# Nanobody design against Protein C10

The target is Protein C10 from Coccoidea.

Target sequence: MESNHLQTPEYQVSVILLQILEKLKEEPAASKLKSAKVLAGNDSMRIMQYVLPIVMQVQMEVLKINGYEDTRESLMKFTQLVKDLEERDTAIKNLHDVLKSHYLPHVTVYHDKGSSLTLYD

Starting nanobody (the binder), numbered sequentially along the chain: EVQLQESGGGLVQAGGSLRLSCAASGRTSSIFAMGWFRQAPGKEREFVAEIFWVANFTYYADSVKGRFTISRDNAKNTVYLQMNSLKPEDTAVYYCAATERKNYNERYWGQGTQVTVSS

Folding the sequences together gives this model.
């Protein structure tokens, strides 16, 4: 087990966020998201009704793989940790913004000069 | 069953540059991330840099930021570590590492390549 860098909450949270983003591009989530976004159109209420539950389910599944409980309470705790860390970590802020862009389409994605972040098509 | 083959190590003078390569073979479609660790004599193995297949996100140890650049060639399943402004403190065996999507806590390791930076 590597002693320093890989044990930080910043690294661990970044990895979980990347796992979530990858799983959202895989089946069955990718097809569910595509259908939900078509049904919702540009309506913010429908996006929250149809799209957000799919994103939440994927997040809970990834949290379970990483040793968290597969519950909404666990997801809320993880989300608060992400919010706390993003105040001082630009990479986490960017990853979280990409995640939120699935259900908050006006979210702007930024990149850090010290890292490269490219959205997959 | 991902196999990693490193190359590019050697002897270089301080201030010089060196480029490491790591080619992955086997079940490369399952790769989630690849990166580099290093181990100096008498020290623990330490993280250097990592690149994630999702979003081409990169992550660096503070000690190498601005000097080292990790990159990948998707067509060749290969990652590179461009090491510039090398210091004697960078002397170590450099190990390539890879992780799989379904089991991120387990890493596949290469055999390592020696980098020696003389003053």
């Amino acid at each position: 087990m590597e002693s320093n860098h890989l044990q930080t909450p910043e690294y661990q949270v970044s990895v979980i966020l990347l796992q979530i983003l990858e799983k959202l591009k895989e089946e069955p989530a990718a097809s569910k998201l595509k259908s939900a976004k078509v049904l919702a159109g540009n309506d913010s209420m429908r996006i929250m009704q149809y799209v957000l539950p799919i994103v939440m389910q994927v997040q809970m599944e990834v949290l379970k793989i990483n040793g968290y409980e597969d519950t909404r309470e666990s997801l809320m705790k993880f989300t608060q940790l992400v919010k706390d860390l993003e105040e001082r970590d630009t990479a986490i802020k960017n990853l979280h913004d990409v995640l939120k862009s699935h259900y908050l389409p006006h979210v702007t994605v930024y990149h850090d000069k010290g890292s490269s972040l490219t959205l997959y098509d | 069953e991902v196999q990693l083959q490193e190359s590019g190590g050697g002897l270089v003078q301080a201030g010089g540059s060196l480029r490491l390569s790591c080619a992955a073979s086997g079940r490369t479609s399952s790769i989630f991330a690849m990166g580099w660790f290093r181990q100096a004599p008498g020290k623990e193995r330490e993280f250097v840099a990592e690149i994630f297949w999702v979003a081409n996100f990169t992550y660096y140890a503070d000690s190498v930021k601005g000097r080292f650049t990790i990159s990948r060639d998707n067509a060749k399943n290969t990652v590179y570590l461009q090491m510039n402004s090398l210091k004697p403190e960078d002397t170590a065996v450099y190990y390539c590492a890879a992780t799989e999507r379904k089991n991120y806590n387990e890493r596949y390791w290469g055999q390592g390549t020696q980098v020696t930076v003389s003053s």

All structures and effects here come from computer prediction and scoring, and none has been confirmed by experiment.

## 1. Positions 55 and 107

Q: What happens when the starting binder changes A to Y at position 55 (CDR2) and R to P at position 107 (CDR3)?

A: The predicted effect is negative. Neither design is placed reliably on the target, so contacts cannot explain it. The starting binder remains the parent, the best design so far.

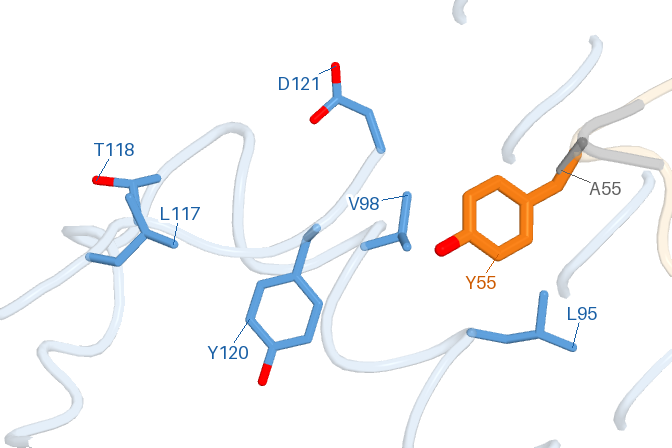
A to Y at position 55 near target L95 and V98, with the old side chain gray, the new one orange and target residues blue. Throughout, dashed lines are the polar contacts of just the one model drawn; only those that persist from model to model count as bonds in the text.

## 2. Position 107

Q: What does R to Y at position 107 do alone?

A: It is predicted to weaken binding. An aromatic ring replaces a positive charge, but the binding mode is too uncertain to suggest a cause. The parent stays.

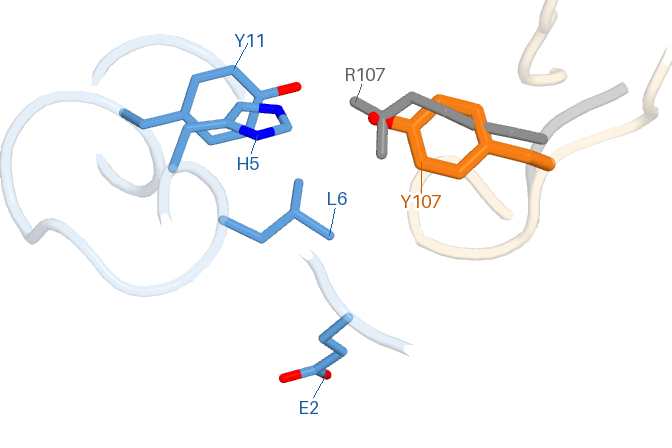
R to Y at position 107, with target E2, L6 and Y11.

## 3. Positions 58 and 101

Q: How does T to S at position 58 (CDR2) fare with R to D at position 101 (CDR3)?

A: The mutant is inferior by the score and is dropped. With no dependable placement, neither the lost methyl group nor the reversed charge can be blamed.

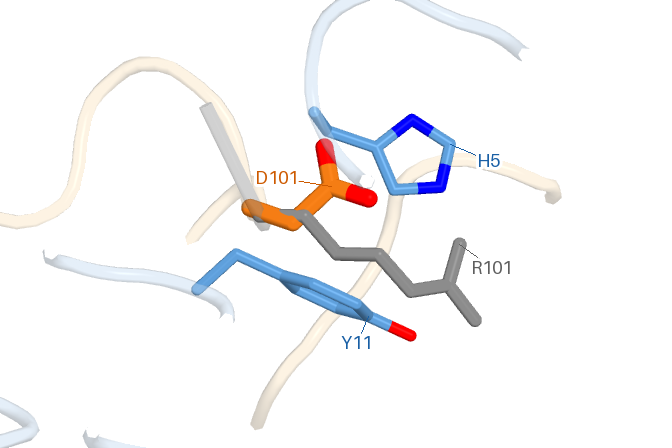
R to D at position 101, with target H5 and Y11 and the old binder overlaid on the new pose.

## 4. Positions 59 and 107

Q: What follows from Y to H at position 59 (CDR2) and R to G at position 107?

A: This is a poorer predicted binder, so the parent stays. Both side chains shrink, but there are still no trustworthy contacts to interpret.

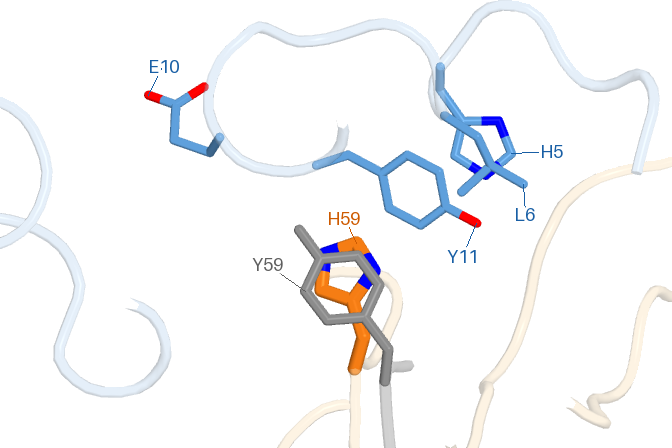
Y to H at position 59, with target H5, E10 and Y11.

## 5. Positions 54 and 100

Q: What is the effect of V to I at position 54 (CDR2) with E to L at position 100 (CDR3)?

A: The pair is predicted to strengthen binding, and the mutant becomes the parent. The binder now settles into a credible position, with I54 against L21 and E22 on a target helix, while its L100 makes no consistent contact. Added nonpolar surface at 54 may help, as may losing the charge at 100; the two cannot be separated.

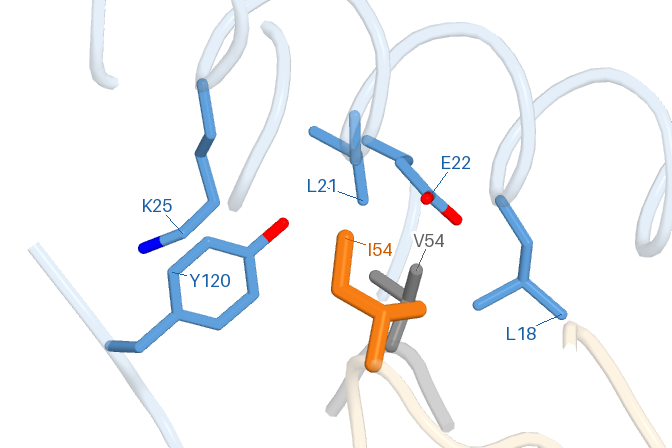
V to I at position 54, with target L18, L21, E22 and K25.

## 6. Position 101

Q: How does R to K at position 101 compare with the parent?

A: It is superior by the score and is carried forward. Both positive side chains lie against target E22 and form a salt bridge with it, so the contacts do not explain lysine's advantage.

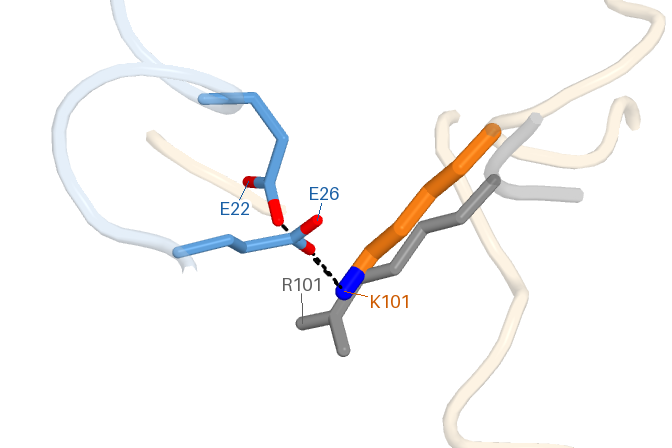
R to K at position 101, with target E22 and E26.

## 7. Positions 104 and 107

Q: What do Y to W at position 104 (CDR3) and R to M at position 107 do together?

A: The mutant is predicted to bind more weakly and is discarded. Binder W104 keeps the contact with target Q19 and adds V62 and I65. However, binder R107 had a salt bridge to target E2 and a hydrogen bond to target Y11, whereas neutral M107 only grazes E2. Binder F37 also loses target L6. These losses plausibly outweigh the added packing.

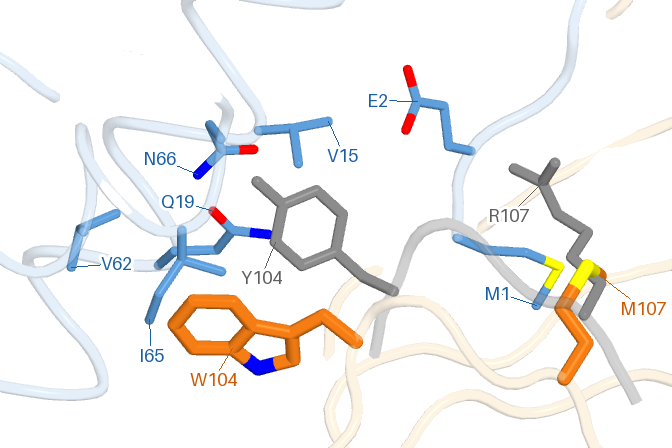
Y to W at position 104 and R to M at position 107, with target E2, Q19, V62 and I65.

## 8. Positions 56 and 107

Q: What about N to H at position 56 (CDR2) with R to Y at position 107?

A: The predicted effect is strongly negative, and the parent stays. The mutant can no longer be placed reliably. Binder N56 only brushed target S116, so losing arginine's bonds to target E2 and Y11 is the likelier cause, though histidine may contribute.

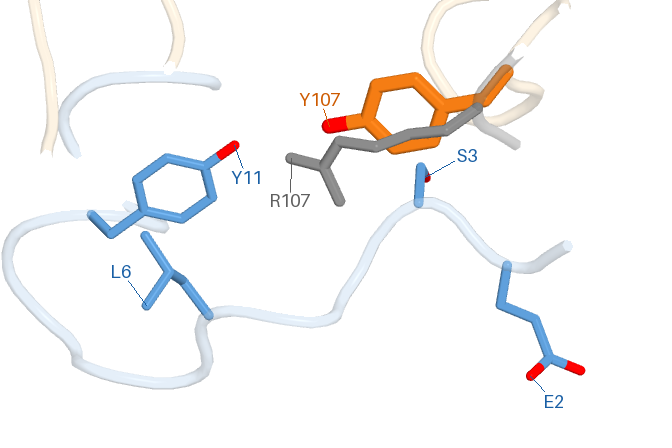
R to Y at position 107, with target E2, S3 and Y11.

## 9. Position 32

Q: What does F to Y at position 32 (CDR1) do?

A: It is predicted to weaken binding greatly and is not kept. Binder F32 rests on target L18, Q19 and E22; with tyrosine, no clear binding mode remains. The site may lack room or a partner for the added hydroxyl.

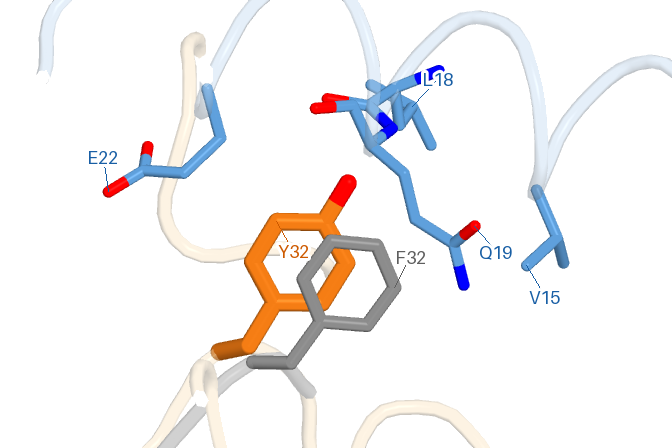
F to Y at position 32, with target L18, Q19 and E22.

## 10. Positions 32 and 104

Q: How does F to L at position 32 fare with Y to R at position 104?

A: The mutant is a much poorer predicted binder and is dropped. Two rings that lay against target Q19 are gone, and the placement becomes uncertain. Leucine may fill too little space, or arginine's charge may be unwelcome.

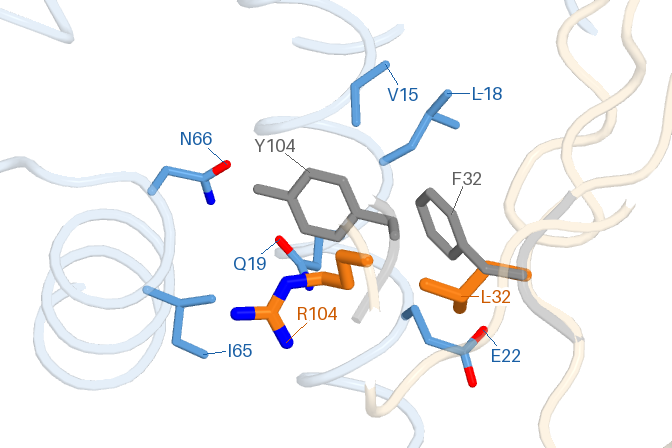
F to L at position 32 and Y to R at position 104, overlaid on the parent's pose, with target L18, Q19 and E22.

## 11. Positions 55 and 104

Q: What results from A to L at position 55 and Y to F at position 104?

A: The mutant is predicted to bind far more tightly and becomes the parent. Binder A55 skimmed target L18, S116 and L117, while L55 lightly meets target L95 and V98. Binder F104, lacking the hydroxyl, retains target Q19 and adds K23. Better nonpolar fit could explain the gain, but neither change can be credited alone.

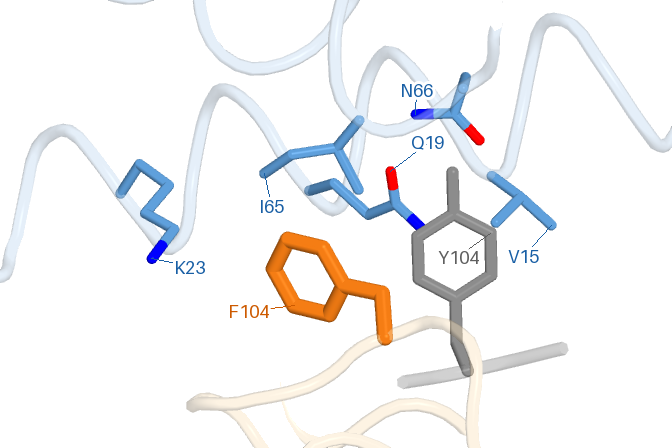
Y to F at position 104, with target Q19, K23 and I65.

## 12. Position 54

Q: What happens with I to Y at position 54?

A: It is far inferior by the score, so isoleucine stays. In this parent, I54 fits against target L18, L21, E22 and K25; tyrosine keeps only L21 and K25. The binder shifts: its F57 trades target S14 for L117, and its F104 loses target K23. The ring is probably too bulky here.

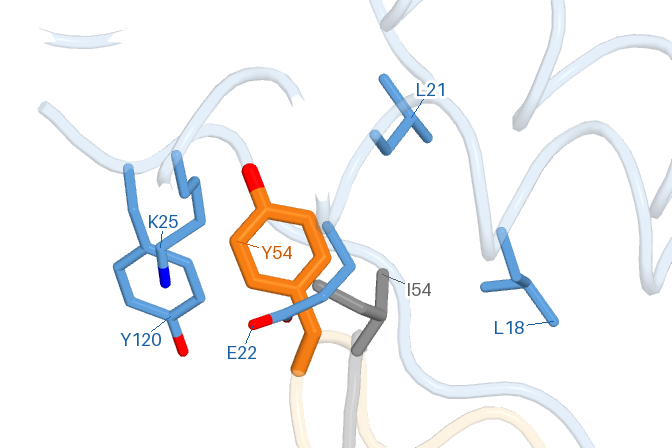
I to Y at position 54, with target L18, L21, E22 and K25.

## 13. Position 55

Q: What is the effect of L to V at position 55?

A: The predicted effect is large and negative, and leucine is retained. Valine rests on target T118 instead of reaching toward L95 and V98, and binder I54 loses target L18. Although its own contacts are light, leucine may help seat the loop.

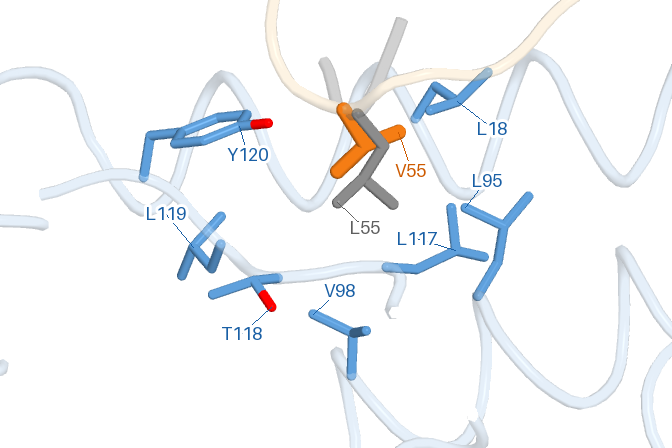
L to V at position 55, with target L18, L95, V98 and T118.

## 14. Position 50

Q: How does E to V at position 50 (CDR2) fare?

A: The mutant is predicted to bind far more weakly and is set aside. Binder E50 hydrogen-bonds to target Y11, which nonpolar valine only grazes. The binder moves, and its framework residues F37 and F47 lose target L6, suggesting that the bond anchors this region.

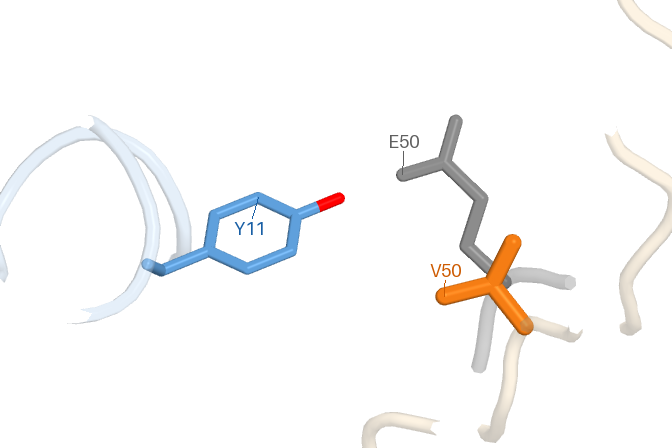
E to V at position 50, with target Y11.

## 15. Position 56

Q: What does N to D at position 56 do?

A: The predicted effect is about neutral, and the parent stays. Neither side chain contacts the target consistently, which may be why the added charge is tolerated.

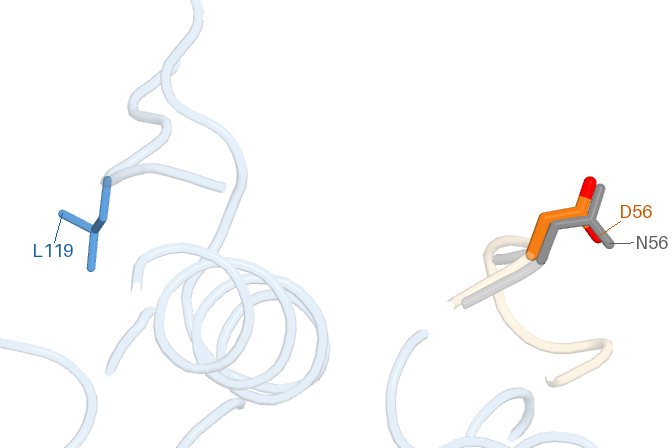
N to D at position 56, with target L119.

## 16. Position 52

Q: What follows from F to G at position 52 (CDR2)?

A: The mutant is far inferior by the score and is dropped. Binder F52 covers nonpolar target V15 and L18; with glycine, the placement is no longer reliable. Removing the ring probably leaves a gap and may loosen the loop.

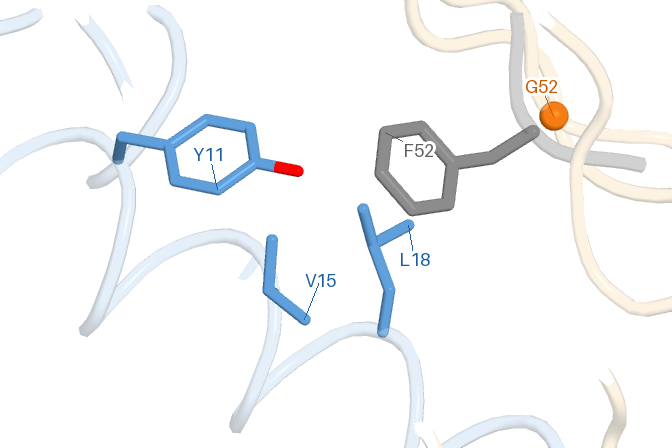
F to G at position 52, overlaid on the parent's pose, with target Y11, V15 and L18.

## 17. Position 57

Q: How does F to L at position 57 (CDR2) compare?

A: It gives a much poorer predicted binder, so phenylalanine stays. The ring spans target S14 and L18 on one helical stretch and A91 and L95 on another. Leucine keeps only the latter pair, apparently too small to bridge both.

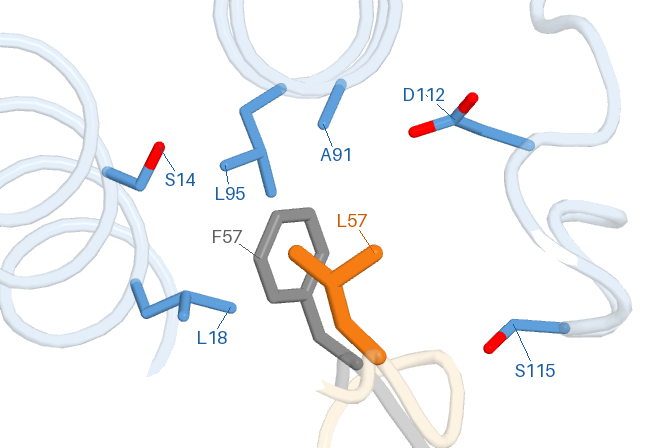
F to L at position 57, with target S14, L18, A91 and L95.

## 18. Position 102

Q: What happens with K to S at position 102 (CDR3)?

A: It is predicted to strengthen binding and is kept. Neither residue has a lasting target contact, but binder Y59 gains a hydrogen bond to the backbone of target Y11. Any benefit is presumably indirect.

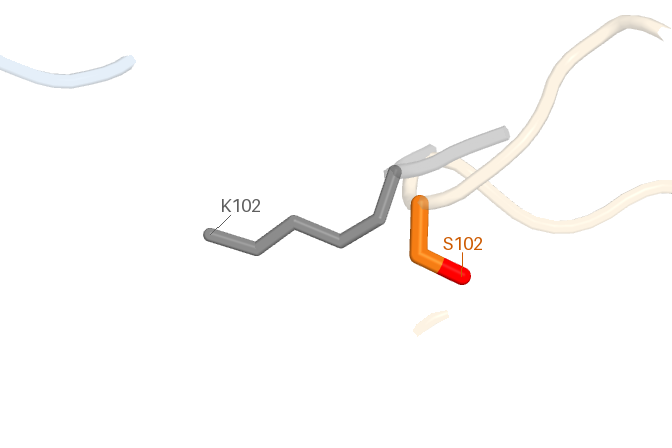
K to S at position 102, with no target residue close enough to draw.

## What the predictions favor

Mutant 18 is the best design, with a confidently modelled interface and far stronger predicted binding than the start. Its new residues are I54, L55, L100, K101, S102 and F104.

Final sequence: EVQLQESGGGLVQAGGSLRLSCAASGRTSSIFAMGWFRQAPGKEREFVAEIFWILNFTYYADSVKGRFTISRDNAKNTVYLQMNSLKPEDTAVYYCAATLKSNFNERYWGQGTQVTVSS

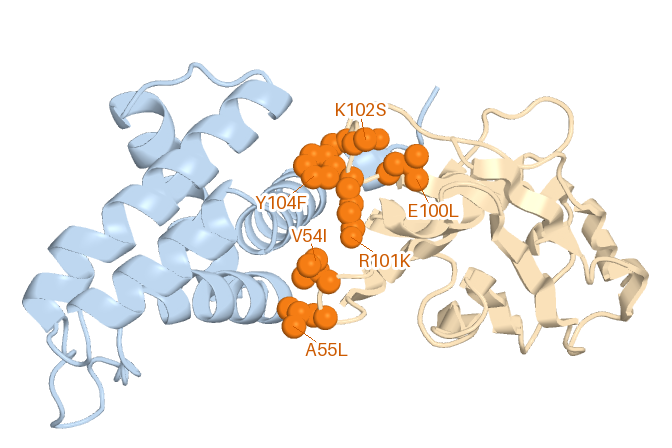
The final complex, with the target pale blue, the binder pale orange and the changed side chains as orange spheres.

The predictions favor closely fitted nonpolar side chains along the target helix from S14 to K25. Binder F32, F52, I54 and F57 surround target L18, with F57 also reaching A91 and L95. Leucine is preferred to valine at 55, and binder F104 lies against target Q19, K23 and I65.

Polar partners complete the modelled interface: binder K101 pairs with target E22, R107 with target E2, and E50 and Y59 with target Y11. The binder's framework, including F37 and F47, holds the target's N-terminal residues. Binder positions 56 and 102 lack steady contacts and accept small polar residues.

The predictions disfavor a hydroxyl on the ring at 32, a bulky ring at 54, smaller side chains at 52, 55 or 57, and a nonpolar replacement for binder E50. Every mutant lacking R107 also fares worse, although most carry a second change.